Q: What is the target?

A: It is a CYTH domain-containing protein from Bacillus, possibly just one domain of it, and the binder is a nanobody. All structures here are computed, and every verdict on binding comes from a predicted score for the interface, not from measurement.

Q: Here is the target sequence: MLKKEKYEIKFFLKLHRVLNEKFELNCEIIEEFDIKLKDVDETYIQFIDTNNRDMYTQGLILRNRIKREENTCELTYKKRYEIVKDDIQGALEKAKEDGFVVDKNEFNVEIDWGLTNKILNIVYKPDKQPQLSGLELPSVETLREMFFNNGPQIFFDSGKEIINHSVVYVPVFSRKFKGTFKNKEINLEIWSMAECKEPIVEISLEKFKSDEKDEANQYYNELKELLSTKVNEGWILKGKFSKTDWVMKKCK

And here is the starting nanobody: QVQLVESGGGLVQAGGSLRLSCTASGRTLPDFTMAWFRQAPGKEREFLATVKSIGGKKYYMDSVKGRFTISRDKGKNTVYLQMDSLKPEDTAVYYCTALIFTPRPTTYWGQGTQVTVSS

Backbone model:
């Protein structure tokens, strides 16, 4: 038992049940979760990978989140492991076999708790945020340098040639709204890309600490039931979904 | 197309104050976040502050927090930068920007206004 992992409950929502025709949050979801519309967090997200998604197919995600209003970037290095039959220890062993030393404070361990699957994430975020030049989104050349210079060597042992052949995927425009479910903060995030006609919508709860797993399970079941019992077939989008997969498959 | 015009620059003594303004104009002006930058000779352009259209939230770099105040005129497409306790190192060309948050992000820049702080 690692005792530092965090749990994040997430569900994708049926966009036509929770957004109006302008792809804005409708009154029903705003009221249900007491959504604070004026506190929207607007960011851009860039993924870097080869055209063949060579990093993603090995569970590696390199992501830059751009906060234009603050003139900052936030890099994220993530390695993903599917949790089979709730075997968190098995996923941790796979991470150890790949060379990740998860007992140190160098990496965060986050468990995504979705509708149909659970994912263990080994996450690194650099302490210093890179500065933007003139509020423009970084070029692929700049992103390659940013990721190579700011990440642990383990992300590049097999991938330094791969980063040199990477492209930047079409930026995601993210609008994130805060709301409340019982005593917990929720996030409602709408992801849009210029090349896609329809956005995707995700609801998530604030992360639960390792000693809060039973509470997380209770919130998971209660939120799932609430979203599933809305009239007209509920609000939950069924199936296995990944935001990164959505970006890399639809707007390459 | 958005056009941005800065004004209010000039020469001021150290310890003095100036108020810069920036007026946005165009056919149909969307909601946008306004920002100020400056560029001293031989240096990279430096971000200073932003103010959002929705909610009016403001963000400042630490180097100017407490001395500079960004504000926005509600009935006009004008943003201000009030600069107090000016120092010679504040000498720069000051630029206004407008940030439009859509899936295709757009940034508009003004031409700049010179601020010179004498010792």
């Amino acid at each position: 038992m690692l005792k530092k992992e965090k749990y994040e409950i997430k569900f994708f929502l049926k966009l036509h049940r929770v957004l109006n025709e302008k792809f804005e949050l409708n009154c029903e979801i705003i009221e249900e979760f007491d959504i604070k519309l004026k506190d929207v967090d607007e960011t851009y997200i860039q993924f870097i990978d080869t055209n063949n998604r060579d990093m993603y197919t090995q569970g590696l995600i390199l992501r830059n989140r751009i906060k234009r209003e603050e003139n900052t970037c936030e890099l994220t290095y993530k390695k993903r492991y599917e949790i089979v039959k709730d075997d968190i220890q098995g996923a941790l062993e796979k991470a150890k076999e790949d060379g990740f030393v998860v007992d140190k404070n160098e990496f965060n361990v986050e468990i995504d708790w979705g509708l149909t699957n659970k994912i263990l994430n080994i996450v690194y975020k650099p302490d210093k945020q890179p500065q933007l030049s003139g509020l423009e989104l970084p070029s692929v050349e700049t992103l390659r340098e940013m990721f190579f210079n700011n990440g642990p060597q383990i992300f590049f042992d097999s991938g330094k040639e791969i980063i040199n052949h990477s492209v930047v995927y079409v930026p995601v425009f993210s609008r994130k709204f805060k709301g409340t479910f019982k005593n917990k903060e929720i996030n409602l995030e709408i992801w849009s890309m210029a090349e896609c006609k329809e956005p995707i919508v995700e609801i998530s709860l604030e992360k639960f600490k390792s000693d809060e797993k039973d509470e997380a399970n209770q919130y998971y079941n209660e939120l799932k039931e609430l979203l599933s019992t809305k009239v007209n077939e509920g609000w939950i989008l069924k199936g296995k979904f990944s935001k990164t997969d959505w970006v890399m498959k639809k707007c390459k | 197309q958005v056009q941005l015009v800065e004004s209010g620059g000039g020469l001021v003594q150290a310890g003095g104050s100036l108020r810069l303004s920036c007026t946005a104009s165009g056919r149909t002006l969307p909601d946008f976040t306004m920002a100020w930058f400056r560029q001293a000779p031989g240096k990279e352009r430096e971000f200073l502050a932003t103010v959002k259209s929705i909610g009016g939230k403001k963000y400042y770099m630490d180097s100017v927090k407490g001395r500079f105040t960004i504000s926005r005129d509600k009935g006009k497409n004008t943003v201000y930068l009030q600069m107090d306790s000016l120092k010679p190192e504040d000498t720069a060309v000051y630029y206004c920007t407008a940030l439009i948050f859509t899936p295709r992000p757009t940034t508009y820049w003004g031409q700049g206004t010179q601020v010179t702080v004498s010792s």

Where is the site?

A: It includes target loop residues K38 to V40, R68 to E70, S133 to L137 and M193 to E195, with strand residues E42, Y44, N71, F173 and S192. Numbering is sequential along each chain, not by an antibody scheme.

Q: The first candidate makes L29I in the binder's CDR1, I54T in CDR2 and L99M in CDR3. How does it fare?

A: Predicted binding is stronger, and it becomes the incumbent, the best design so far. Position 29 has no steady contact either way. T54 gives up the isoleucine's packing on target K38, and M99 keeps target L135 but leaves R68. The pose shifts, bringing binder T33 and A35 against L135 and the D31 backbone into a hydrogen bond with R68. No single mutation can take the credit.

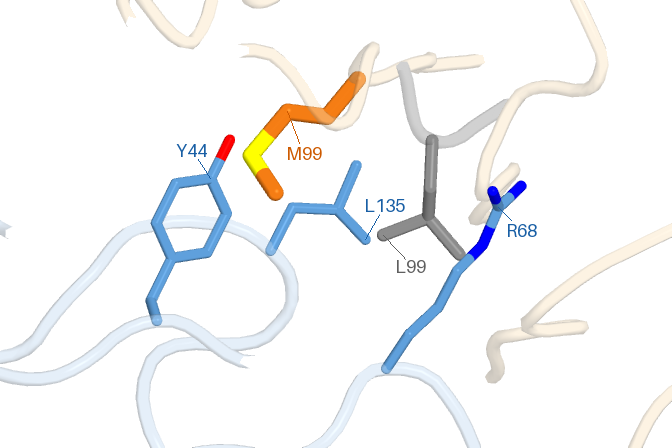
L99M beside target Y44, R68 and L135, with the old side chain gray, the new one orange and target residues blue. These views use one predicted model apiece and draw its polar contacts as dashes; some don't hold up in repeat predictions, and the text doesn't count them.

Q: What about adding T33S in CDR1 and reverting position 54 with T54I?

A: This pair is predicted to be advantageous and is carried forward. T33 hydrogen-bonded to target R68 and packed on L135; the smaller S33 instead lies against E69 and hydrogen-bonds to it. I54 rests on target K38 and V40. As the pose shifts, binder T50 regains a hydrogen bond to the E69 backbone. Better anchoring around E69 may contribute.

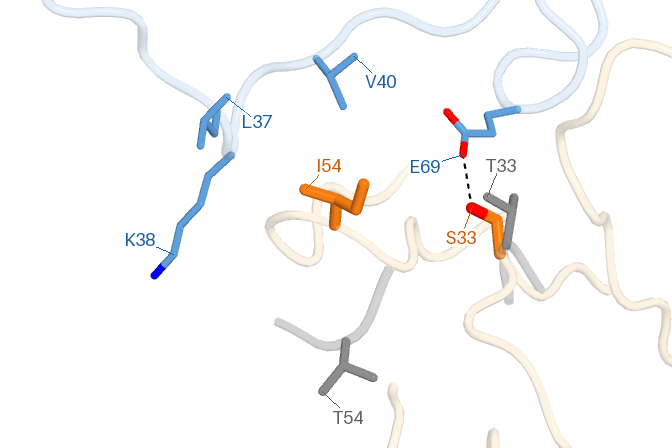
T54I and T33S near target L37, K38, V40 and E69, with the old binder laid onto the new pose.

Q: And S33A, with T97N and I100V in CDR3?

A: The candidate is inferior by the score, so the incumbent stays. Alanine has no hydroxyl to offer target E69 and settles on L135. Position 97 only grazes L135 with either residue. V100 lacks the backbone hydrogen bond that I100 made to target R68, and in the shifted pose binder T50 loses E69. These polar losses may outweigh a new salt bridge from binder D31 to R68.

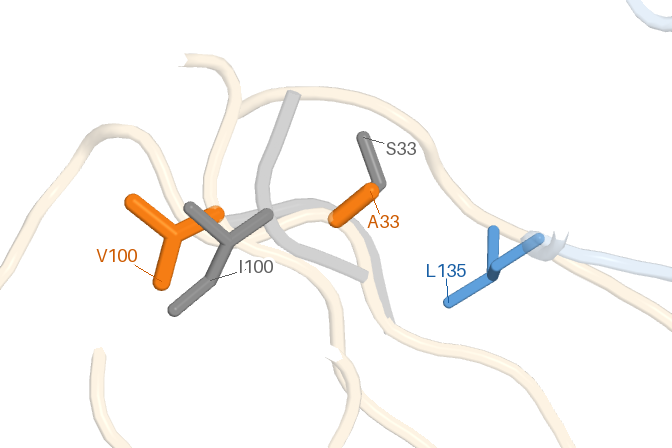
S33A and I100V with target L135, the old binder laid onto the new pose.

Q: How do Y59N in CDR2 and P103M and R104F in CDR3 do?

A: The modelled interaction gets much weaker. The Y59 ring lay against target E69 and E70, whereas asparagine merely brushes N71. M103 keeps the proline's contacts with target F173, M193 and A194 and adds S192. F104 still meets A194 but cannot replace the arginine's salt bridge to E195. The pose shifts too, costing hydrogen bonds from binder S33 and K52, so the blame cannot be narrowed down.

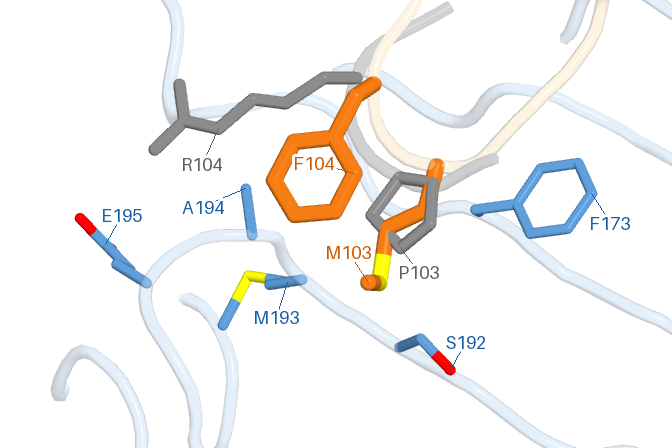
P103M and R104F beside target F173 and S192 to E195.

Q: What does K52R alone do in CDR2?

A: It is predicted to be severely damaging. K52 forms a salt bridge with target E69 and a hydrogen bond to the V40 backbone. Arginine keeps E69 and adds a bridge to E42, but misses V40, while binder Y59 and M99 lose their packing on E69. The bulkier charged group seems to disturb the local fit in this design.

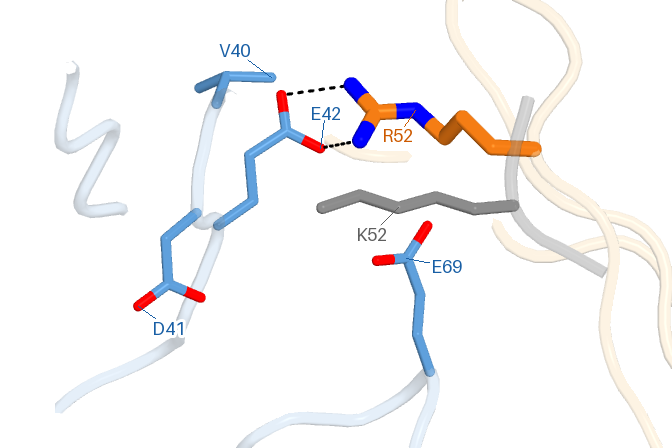
K52R among target V40, D41, E42 and E69.

Q: Suppose CDR2 takes G55I and Y59V, and CDR3 takes P105G?

A: That is far inferior by the score, and no reliable pose emerges, so there are no new contacts to read. In the incumbent, G55 skims target K38, Y59 covers E69 and E70, and P105 sits against Y44 and L137. Replacing proline with glycine removes both packing surface and backbone stiffness, a plausible but untested cause.

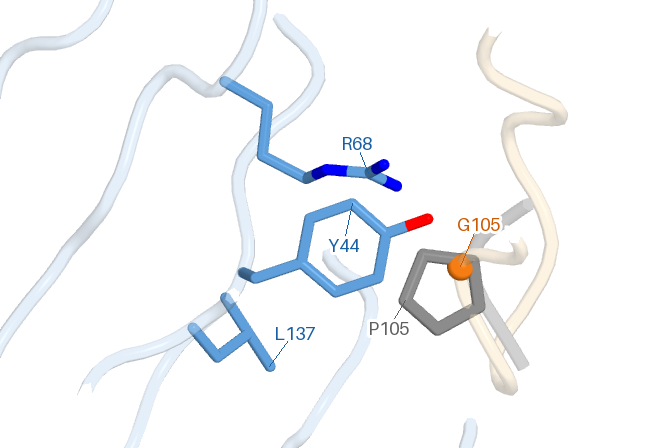
P105G with target Y44, R68 and L137.

Q: What about I100T, P103K and R104F, all in CDR3?

A: Predicted binding is much weaker. T100 loses the backbone hydrogen bond to target R68. K103 gains one to the C196 backbone but leaves the F173 ring, which suited the nonpolar proline. F104 again forfeits the salt bridge to target E195. Any of these losses could matter.

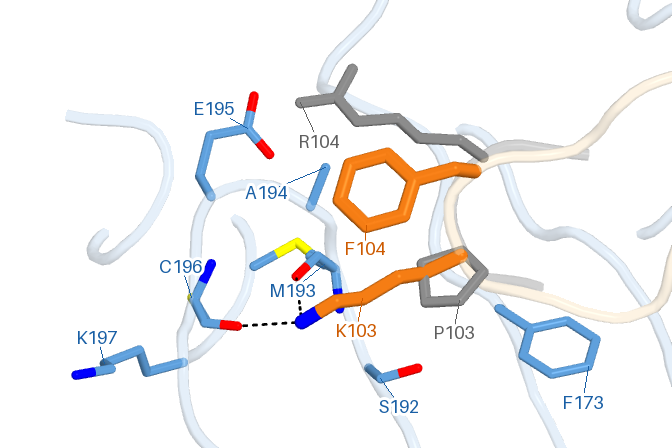
P103K and R104F near target F173 and S192 to K197.

Q: And I54T with T97S and T102L in CDR3?

A: Together they are predicted to destabilize the complex greatly, and the binder adopts a different pose. The T102 backbone hydrogen-bonded to target Y44; L102 lies instead against F23, I190 and P199. T54 only skims target L37 and V40, and S97 has no steady partner. The leucine may favor that other hydrophobic patch, though its effect is not isolated.

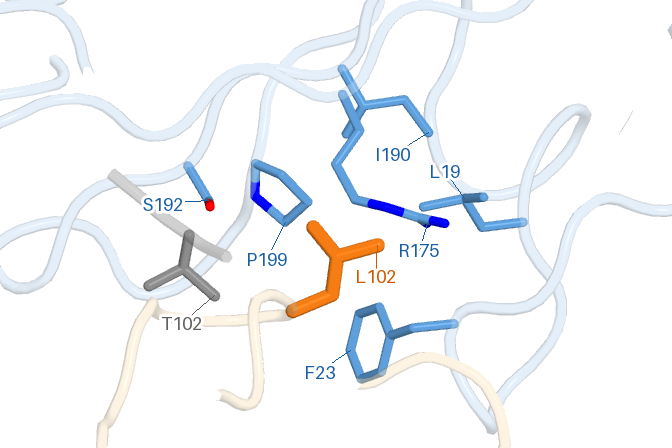
T102L among target L19, F23, I190 and P199, with the old binder laid onto the new pose.

Q: How does T107K in CDR3 fare by itself?

A: It is predicted to be highly damaging. T107 hydrogen-bonds to target R68 and touches L135. Lysine gives up both for a salt bridge with E136, the pose shifts, and binder S33 loses E69. A positive charge probably sits poorly beside R68.

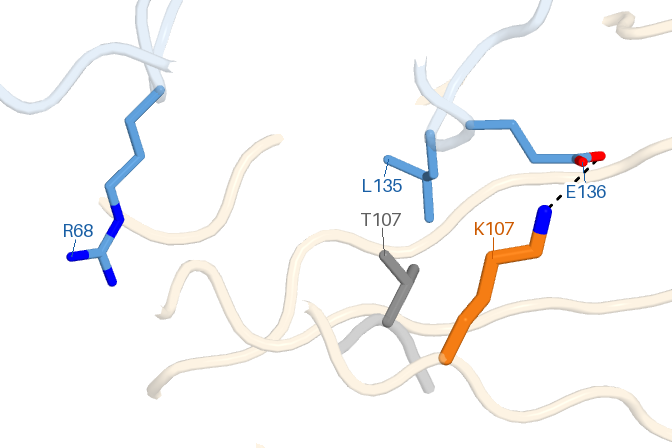
T107K with target R68, L135 and E136.

Q: What about S53R in CDR2?

A: The modelled interaction gets stronger, making this the new incumbent. Serine had no steady contact, while the long, positive arginine reaches target E42 and forms a salt bridge. As the only mutation it earns the credit, and the likely reason is a charge pair added without sacrificing another contact.

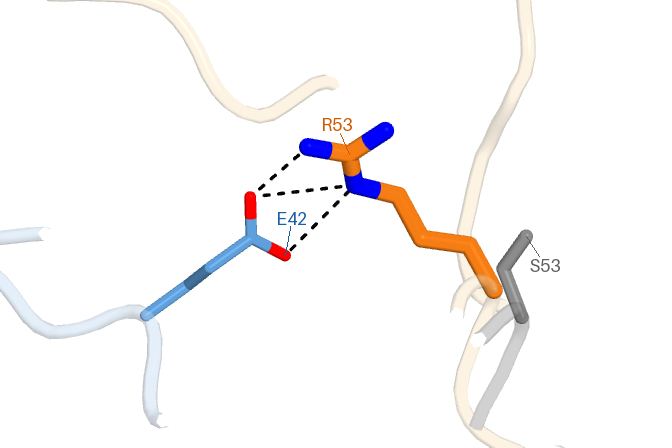
S53R and target E42.

Q: With R53 in place, what do Y59N, M99F and R104I do?

A: Predicted binding is far weaker. N59 trades the tyrosine's packing on target E69 and E70 for a hydrogen bond to the E69 backbone. F99 meets R68, E69 and L135, just as methionine does in the incumbent. I104 keeps target A194 but has no charge for E195. The losses at 59 and 104 are the visible suspects.

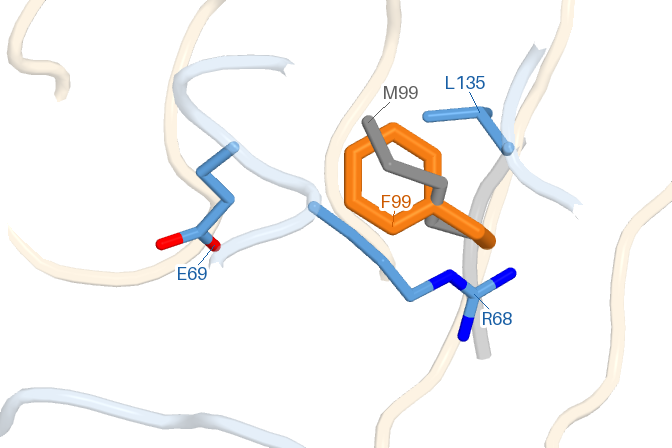
M99F beside target R68, E69 and L135.

Q: And K52R again, now next to R53?

A: It is predicted to be tolerated, scoring about the same, so the incumbent keeps K52. Arginine again bridges to target E42 and E69, but this time it retains the hydrogen bond to the V40 backbone. Comparing the two attempts suggests that preserving this bond and the nearby packing matters more than adding a bridge from position 52.

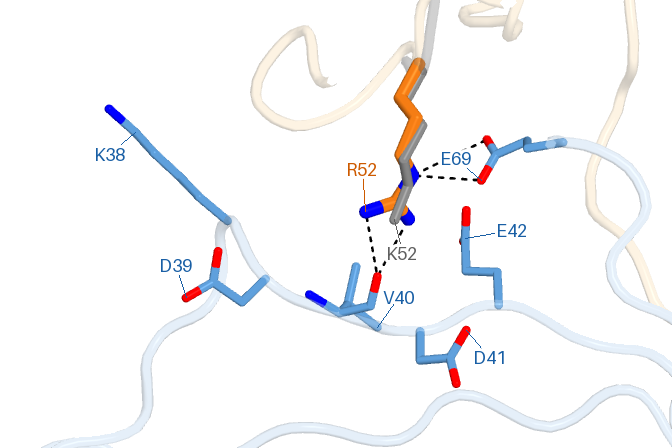
K52R alongside target K38 to E42 and E69.

Q: How about S33G, Y59L and M99S?

A: The set is predicted to destabilize the complex severely. G33 loses the hydrogen bond to target E69, L59 reaches only E70, and S99 is too short to do more than graze R68 and L135. Binder K52 also abandons V40 and E69 for E70, and R104 loses E195. Shrinking these side chains together probably leaves E69 poorly enclosed.

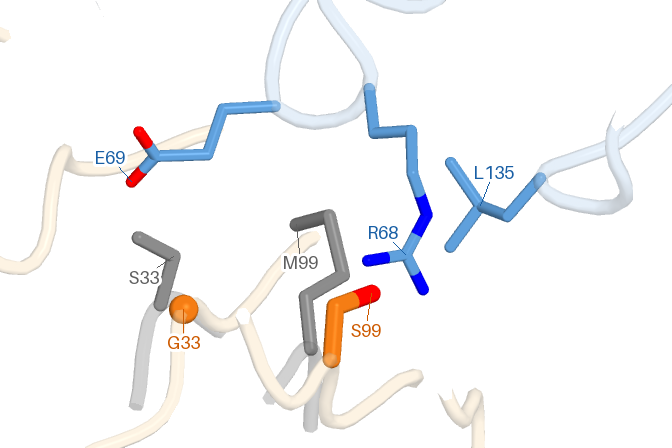
M99S and S33G near target R68, E69 and L135.

Q: What happens with I54T and G55N in CDR2, plus T107E in CDR3?

A: This candidate is superior by the score and replaces the incumbent. T54 keeps the packing on target K38 and V40 and adds a hydrogen bond to the K38 backbone. N55 lies against K38, which glycine only skimmed, and hydrogen-bonds to D39. E107 turns a hydrogen bond with target R68 into a salt bridge and touches L135, despite the like charge of E136 nearby. That fits the earlier lysine result, but the credit belongs to the group.

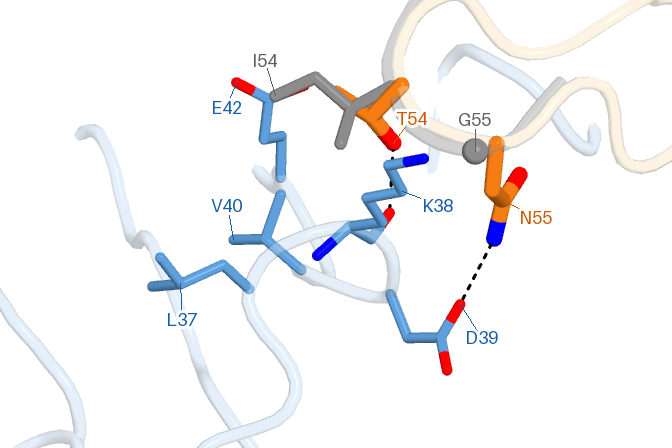
I54T and G55N beside target L37, K38, D39, V40 and E42.

Q: Which design is best overall?

A: That one, carrying L29I, T33S, S53R, I54T, G55N, L99M and T107E. Its predicted binding is far stronger than the start's, and its interface is modelled with confidence.

Its sequence is: QVQLVESGGGLVQAGGSLRLSCTASGRTIPDFSMAWFRQAPGKEREFLATVKRTNGKKYYMDSVKGRFTISRDKGKNTVYLQMDSLKPEDTAVYYCTAMIFTPRPTEYWGQGTQVTVSS

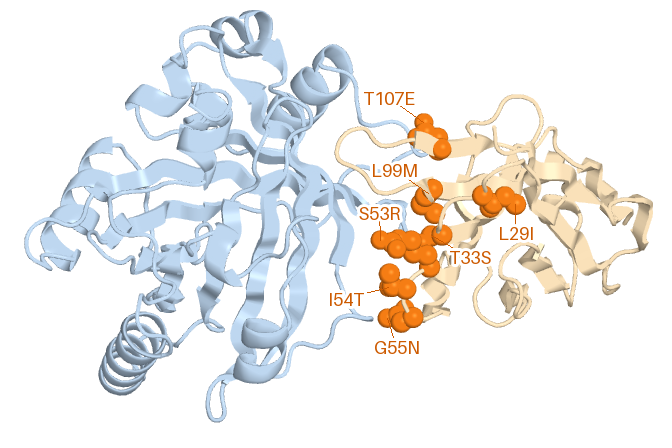
The whole final complex, target pale blue and binder pale orange, with side chains that differ from the start as orange spheres.

Q: What does this target want from a binder?

A: The predictions favor enclosing target E69 with a small hydroxyl at binder position 33, a positive K52 that also reaches the V40 backbone, an aromatic Y59 and a long, nonpolar M99. They favor arginine at 53 for target E42, the best-isolated gain, and keeping R104 for E195. Polar T54 and N55 suit the target's K38 and D39, and an acidic residue at 107 suits R68, though these were judged together.

The favored designs also preserve the middle of CDR3. The backbones of I100 and T106 hold target R68, and that of T102 holds Y44, while F101, P103 and P105 supply rings against the surface around Y44, L137 and F173. F101 is never varied, so its role rests on contacts alone.

The predictions disfavor lysine at 107 and arginine at 52 without R53. Replacing Y59, T102, R104 or either of those prolines also scores poorly, although always alongside other mutations. A new salt bridge appears worthwhile only when the existing contacts survive it.